The target is a PDZ/DHR/GLGF domain protein from Ancylostoma.

Target sequence: MSYETISVRMNRSDPSIRWGFTLRQQGNRIVVATVDRDSLSDKAGMKSGDEVDTVCGRNAVNMSVNEANSIVDSSYQEVHFNLRRWALSQLFRAETN

Starting nanobody (both chains are numbered sequentially): QVQLQESGGGLVQAGGSLRLSCAASGTTSGIFLYGWYRQAPGKERELVAGIVNDNLTHYADSVKSRFTISRDNAKNTVYLQMNSLKPEDTAVYYCAAKDRSNPNKFYWGQGTQVTVSS

In silico complex, binder last:
Amino acid sequence: MSYETISVRMNRSDPSIRWGFTLRQQGNRIVVATVDRDSLSDKAGMKSGDEVDTVCGRNAVNMSVNEANSIVDSSYQEVHFNLRRWALSQLFRAETN
Amino acid sequence: QVQLQESGGGLVQAGGSLRLSCAASGTTSGIFLYGWYRQAPGKERELVAGIVNDNLTHYADSVKSRFTISRDNAKNTVYLQMNSLKPEDTAVYYCAAKDRSNPNKFYWGQGTQVTVSS
């Protein structure tokens, strides 16, 4: 299997608490660009390079990163993501022997 | 379908620098991985540098700190900046890519020769 699916949920009591991640557009997909160390997103298991399959229940394929950010920004207490995480060691393996 | 074309290879003296380019064309919107591989005579093709989703880079130990992979999404081009070149870097360098729709398949360029003289 070239990737695994990761479900990440995080909660906050106050909108002034940052989630600790940033998103970037890559083609028709949204990718996690950064995850701040020890942030809510780091503790929830989000990693830089994860592709977003869903954001707060919404299909993120063909979604603009601006729309995804709006969904996250309008959330108060909880966000959740279904993420695709590529298995890097397998991905770069070229045929040998 | 994706086509890859390398350029920038050549003859360079040890200690020198060279920048390889790989232009991608065709259906490129699904490409999530680019890699540079090399193959010297009598050896197997080996990974040199790779980049996934613009920000996950990986380097072979033999080239770490000397080579840098980068990409320019506006030009659908990936680069390999090669510094402090050594004779053992002599090889044919291949650009590779993967599309999300078939992540087990590599698309390969035809290769560009890099020769590092002592």

All structures, and all gains, losses or ties in binding, are computed rather than measured.

## Round 1: positions 34 and 100

The binder's Tyr34 goes to Thr in CDR1 and Arg100 to Ser in CDR3, and predicted affinity decreases. Tyr34 only grazes the target's Phe92, whereas Arg100 forms a salt bridge with target Glu51 and lies against Trp86 and the like-charged Arg29. Serine is too short and neutral to do the same, but the variant has no reliable pose and neither replacement can be blamed alone. The starting design remains the running best.

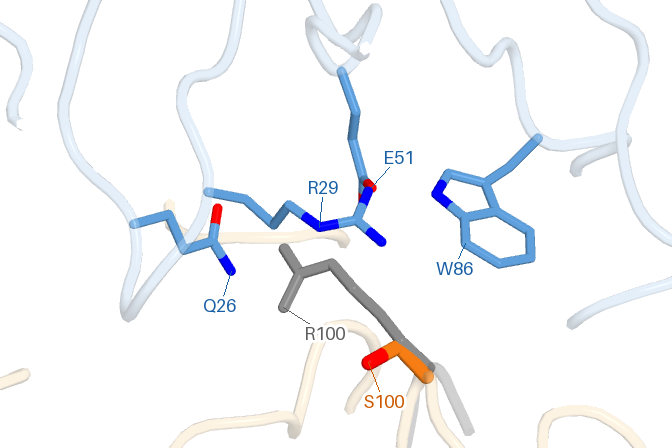
Arg100 to Ser on the earlier pose, with the old side chain gray, the new one orange, and target Gln26, Arg29, Glu51 and Trp86 blue. Dashes in these pictures mark polar contacts in a single prediction; some don't hold up in repeat predictions, and the text doesn't count them.

## Round 2: position 54

Changing Asp54 to Asn in CDR2 decreases predicted affinity. The aspartate sits at the edge of contact with the target's Arg24 and Gln26. Its charge may help near that arginine in this pose, though the variant cannot be placed well enough to tell. The replacement is dropped.

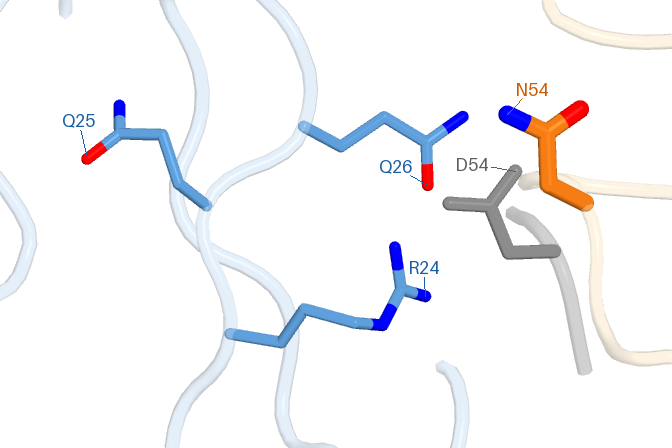
Asp54 to Asn, beside target Arg24, Gln25 and Gln26.

## Round 3: positions 34 and 100

With Tyr34 to Met and Arg100 to Tyr, predicted affinity increases. Met34 skims the target's Phe92 much as tyrosine does. Tyr100 gives up the salt bridge and rests on target Arg24 and Val31, plausibly because a neutral ring can cover these strand residues without repelling nearby arginines.

The pose also shifts. The backbone of binder Ser29 gains a hydrogen bond to target Arg24, binder Phe32 trades Trp86 for Gly49, binder Val52 trades Leu88 for Ser48, and binder Asn53 leaves Gln26. The credit belongs to the pair, and both replacements enter the running best.

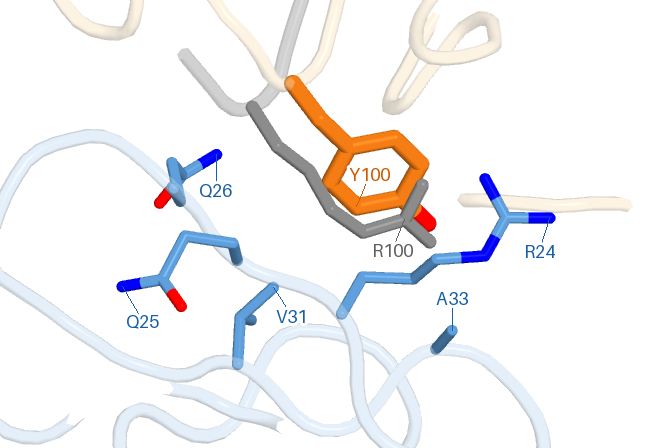
Arg100 to Tyr near target Arg24, Val31 and Ala33, with the old binder laid onto the new pose.

## Round 4: position 53

Predicted affinity increases when Asn53 goes to Gly in CDR2. The hydrogen bond to the backbone of target Ala33 disappears, but the neighbors engage: binder Asp54 meets Thr34, Asn55 hydrogen-bonds to the Val35 backbone, and Leu56 reaches Ser48. Binder His58 loses touch with Ser89. Glycine's small size and flexibility probably let the loop settle against the target, and it is carried forward.

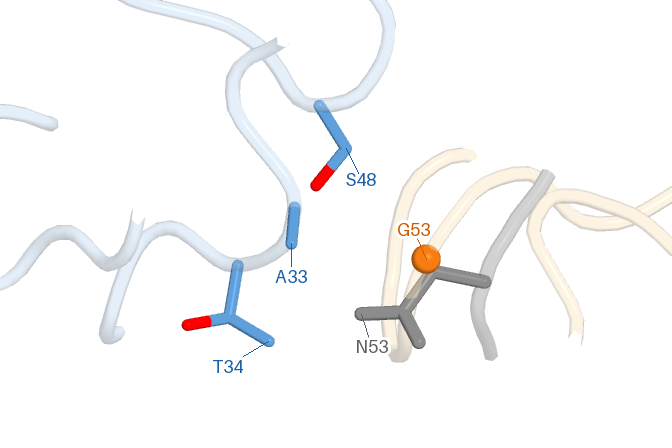
Asn53 to Gly, beside target Ala33, Thr34 and Ser48.

## Round 5: positions 50 and 100

Gly50 to Leu in CDR2, together with Tyr100 to Val, sharply decreases predicted affinity. Gly50 makes only marginal contact with the target's Phe92, while Tyr100 covers Arg24 and Val31. Valine may lack the reach of the ring, but no dependable pose emerges and the two effects cannot be separated. Neither replacement is kept.

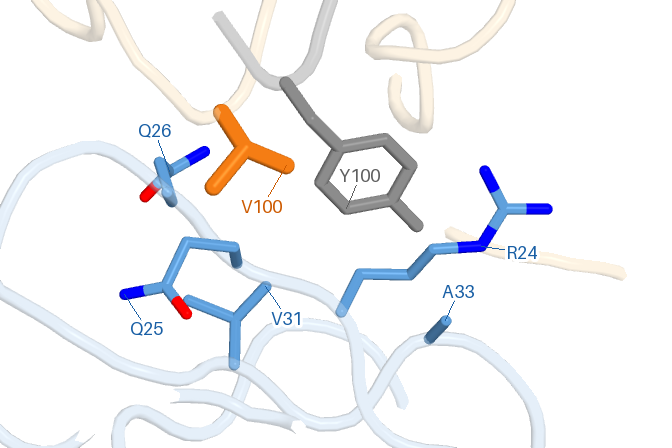
Tyr100 to Val on the earlier pose, near target Arg24, Val31 and Ala33.

## Round 6: position 32

Replacing Phe32 with Gly in CDR1 brings a large decrease in predicted affinity. The ring lies on the target's Gly49 and Leu91, and the glycine variant has no well-defined pose. Removing the side chain likely sacrifices nonpolar contact and loosens the loop. Phe32 stays.

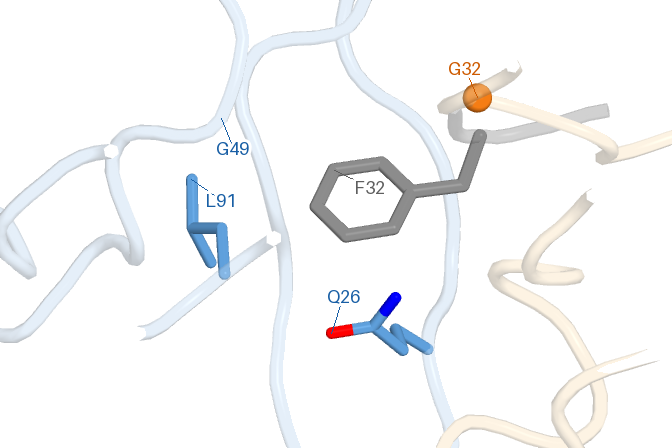
Phe32 to Gly on the earlier pose, with target Gln26, Gly49 and Leu91.

## Round 7: positions 32 and 50

Phe32 to Leu and Gly50 to Tyr leave predicted affinity about the same. In a shifted pose, Leu32 contacts the target's Trp86 instead of Gly49 and Leu91, and Tyr50 only brushes Phe92. Binder Asp54 gains a salt bridge with Arg24 and a backbone hydrogen bond with Ala33, while the Val52 backbone bonds to Ser48. In exchange, binder Ser29 loses its bond to Arg24, and Leu33 leaves Leu91 and Phe92. Gains and losses appear to cancel, and the running best is unchanged.

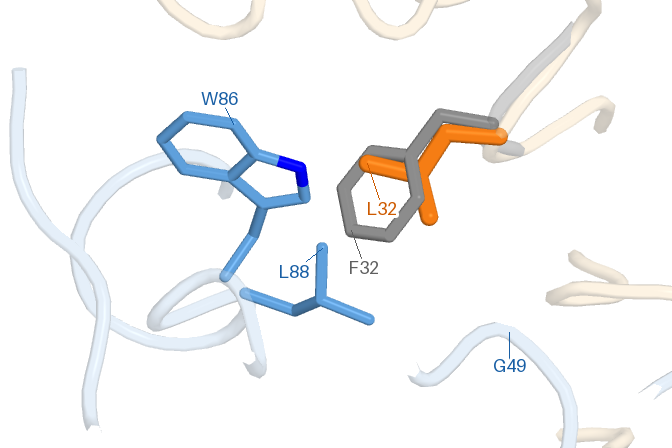
Phe32 to Leu near target Gly49, Trp86 and Leu88, with the old binder laid onto the new pose.

## Round 8: positions 35 and 100

Predicted affinity decreases steeply with Gly35 to Arg in CDR1 and Tyr100 to Val. Gly35 lies just within reach of the target's Phe92, an unpromising neighborhood for a long, charged side chain. Valine again removes the ring from target Arg24 and Val31. Either could be responsible, and there is no trustworthy pose to inspect. Both are discarded.

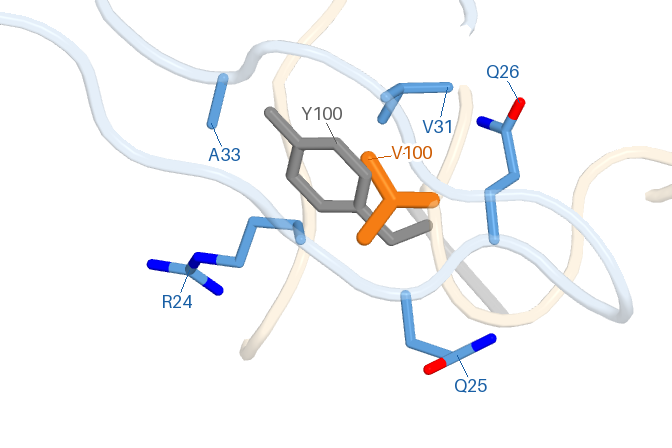
Tyr100 to Val on the earlier pose, facing target Arg24, Gln26 and Val31.

## Round 9: position 52

Val52 to Ser in CDR2 greatly decreases predicted affinity. Valine fits against the target's Ser48 and Phe92, and the serine variant cannot be positioned with confidence. A smaller, polar side chain is probably a poor partner for the phenylalanine ring. The running best retains Val52.

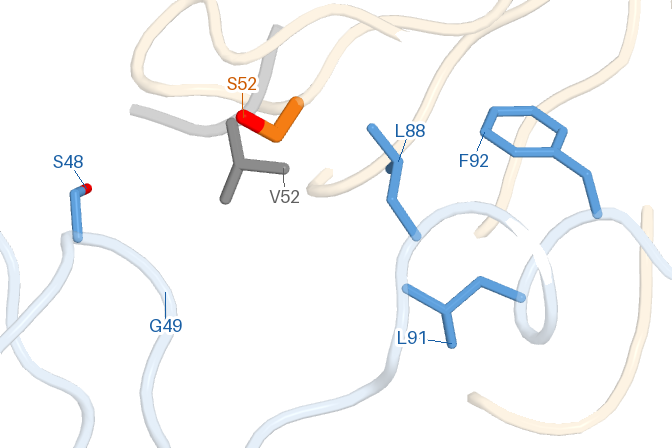
Val52 to Ser, among target Ser48, Leu88, Leu91 and Phe92.

## Round 10: position 33

When Leu33 goes to Phe in CDR1, predicted affinity decreases markedly. Leucine nestles against Leu91 and Phe92 on the target's helix. The variant's pose is uncertain, but since both side chains are hydrophobic, the ring's bulk or shape is the likely problem. Leu33 remains.

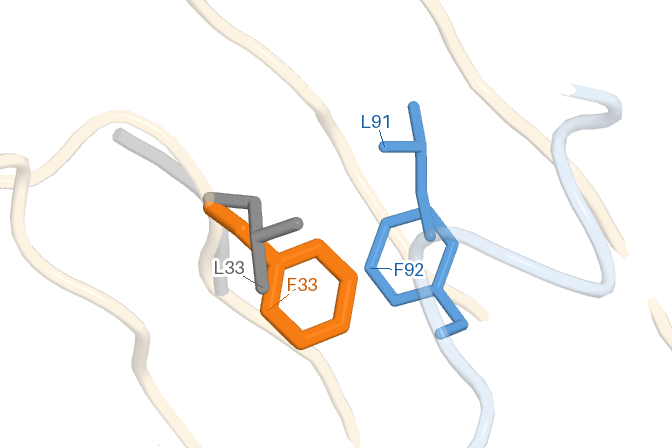
Leu33 to Phe on the earlier pose, against target Leu91 and Phe92.

## Round 11: position 103

A large decrease in predicted affinity follows Pro103 to Ile in CDR3. Both residues touch the target's Gln26, so the local contact does not explain it. Farther away, binder Asp54 loses Thr34 and Leu56 loses Ser48. Proline may hold CDR3 in a shape that helps seat the whole binder, and it stays in the running best.

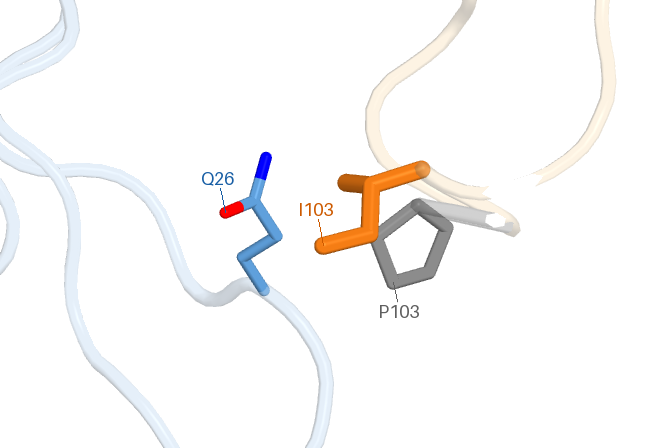
Pro103 to Ile, next to target Gln26.

## Round 12: positions 54 and 56

Asp54 to Glu and Leu56 to Ile, both in CDR2, increase predicted affinity. Ile56 keeps the contact with the target's Leu88 and exchanges Ser48 for Lys47. Glu54 has less contact with target Thr34 than aspartate does, and binder Asn55 loses its hydrogen bond to the Val35 backbone. These contacts do not readily account for the gain, and neither replacement is tested alone. Both are carried forward.

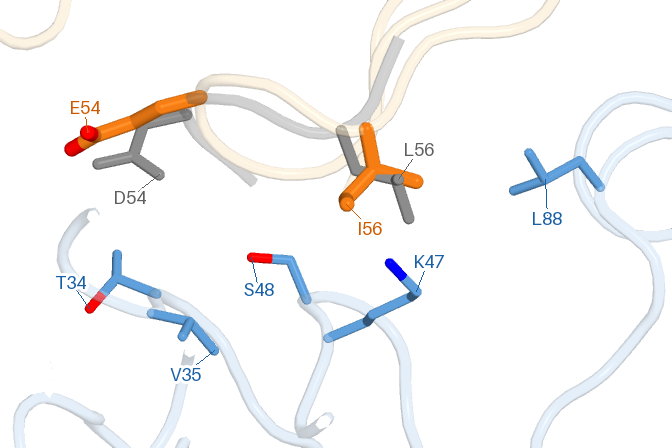
Leu56 to Ile and Asp54 to Glu, with target Thr34, Val35, Lys47, Ser48 and Leu88.

## Round 13: position 54

With Glu54 to Asn, predicted affinity increases. Where glutamate hardly reaches the target's Thr34, asparagine rests on it and hydrogen-bonds to Ser48 and the Val35 backbone. Binder Ile56 also picks up Ser48. A short amide that both donates and accepts hydrogen bonds seems well matched to this site, and Asn54 joins the running best.

The same residue decreases predicted affinity in round 2, when position 54 faces target Arg24 and Gln26. The intervening changes in pose and loop sequence probably explain the reversal.

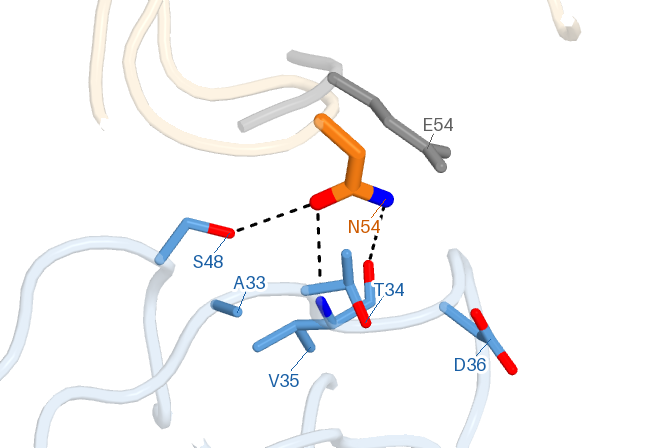
Glu54 to Asn, beside target Thr34, Val35 and Ser48.

## Round 14: position 58

His58 to Leu in CDR2 leaves predicted affinity essentially unchanged. Histidine touches the target's Leu88 and Phe92, and leucine only Leu88. A more hydrophobic contact may offset the lost one. The running best keeps His58.

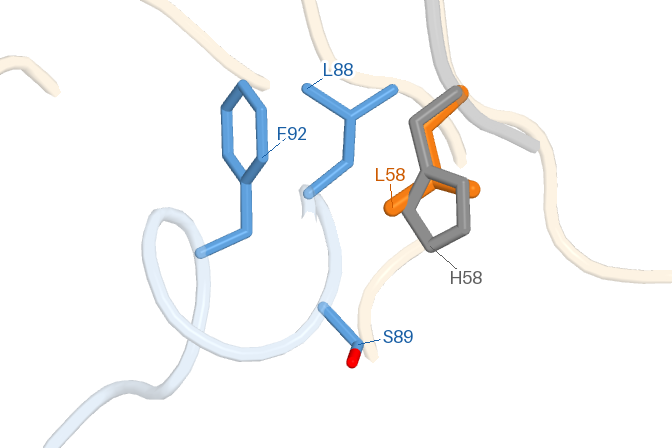
His58 to Leu, near target Leu88, Ser89 and Phe92.

## Round 15: position 50

Predicted affinity decreases strongly when Gly50 goes to Glu. Glycine sits on the fringe of the target's Phe92, and the variant yields no convincing pose. Since tyrosine is accommodated here in round 7, albeit with a second replacement and a shifted pose, size alone is an incomplete explanation. A charge beside the hydrophobic helix face is a plausible cost. Gly50 is retained.

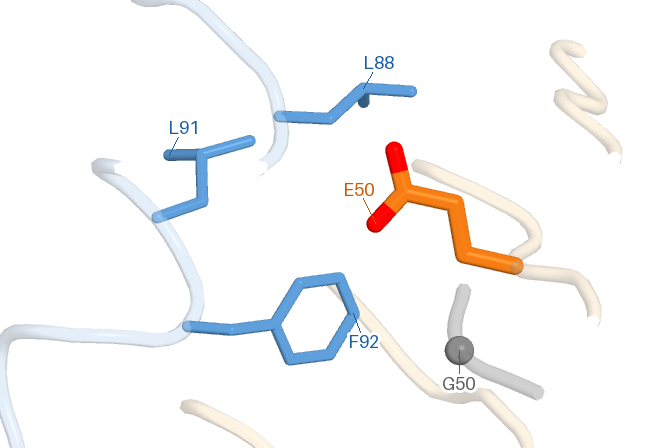
Gly50 to Glu, with target Leu88, Leu91 and Phe92.

## Round 16: position 104

Asn104 to Gln in CDR3 makes no appreciable difference to predicted affinity. Neither amide holds a lasting contact with the target, so the extra length presumably has little to act on. The replacement is not adopted.

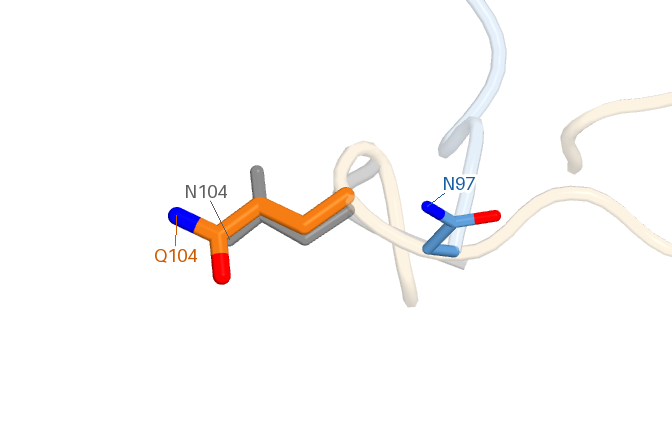
Asn104 to Gln, shown with target Asn97.

## What the predictions favor

The best design overall comes from round 13 and carries Met34, Gly53, Asn54, Ile56 and Tyr100. Its predicted affinity is far above that of the start, and its interface is modelled with confidence.

Final sequence: QVQLQESGGGLVQAGGSLRLSCAASGTTSGIFLMGWYRQAPGKERELVAGIVGNNITHYADSVKSRFTISRDNAKNTVYLQMNSLKPEDTAVYYCAAKDYSNPNKFYWGQGTQVTVSS

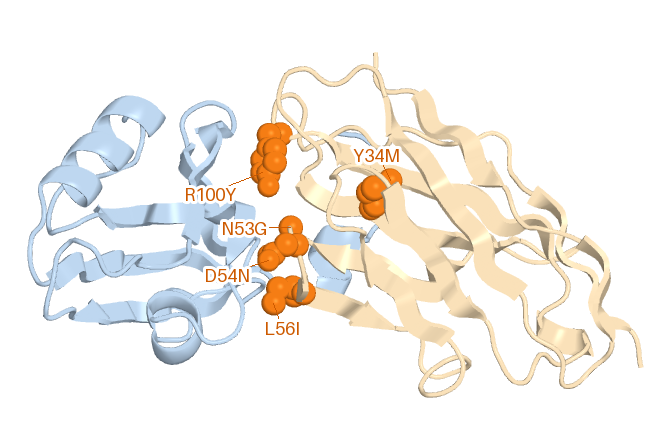
The whole final complex, with the target pale blue, the binder pale orange, and side chains that differ from the start as orange spheres.

The predictions favor a closely fitted, largely hydrophobic surface around the target's Phe92. Binder Leu33, Leu47, Val52, His58 and Phe106 surround it, Tyr37 hydrogen-bonds to its backbone, and Phe106 and Trp108 cover target Ala94. Aliphatic side chains suit positions 33 and 52, while position 58 accepts histidine or leucine.

Along the target's strands and neighboring loop, the predictions favor glycine at binder position 53, followed by an asparagine that bonds to Val35 and Ser48. Ile56 spans Lys47, Ser48 and Leu88, and Tyr100 lies on Arg24 and Ala33, although neither is tested in isolation. Position 32 appears to need a sizable nonpolar side chain, and proline is preferred at 103.

The replacements to avoid, by these predictions, are glycine at binder position 32, phenylalanine at 33, glutamate at 50, serine at 52 and isoleucine at 103. Arg35, Leu50 and Val100 are suspect, as are Thr34 and Ser100, but each decreases predicted affinity only as part of a pair.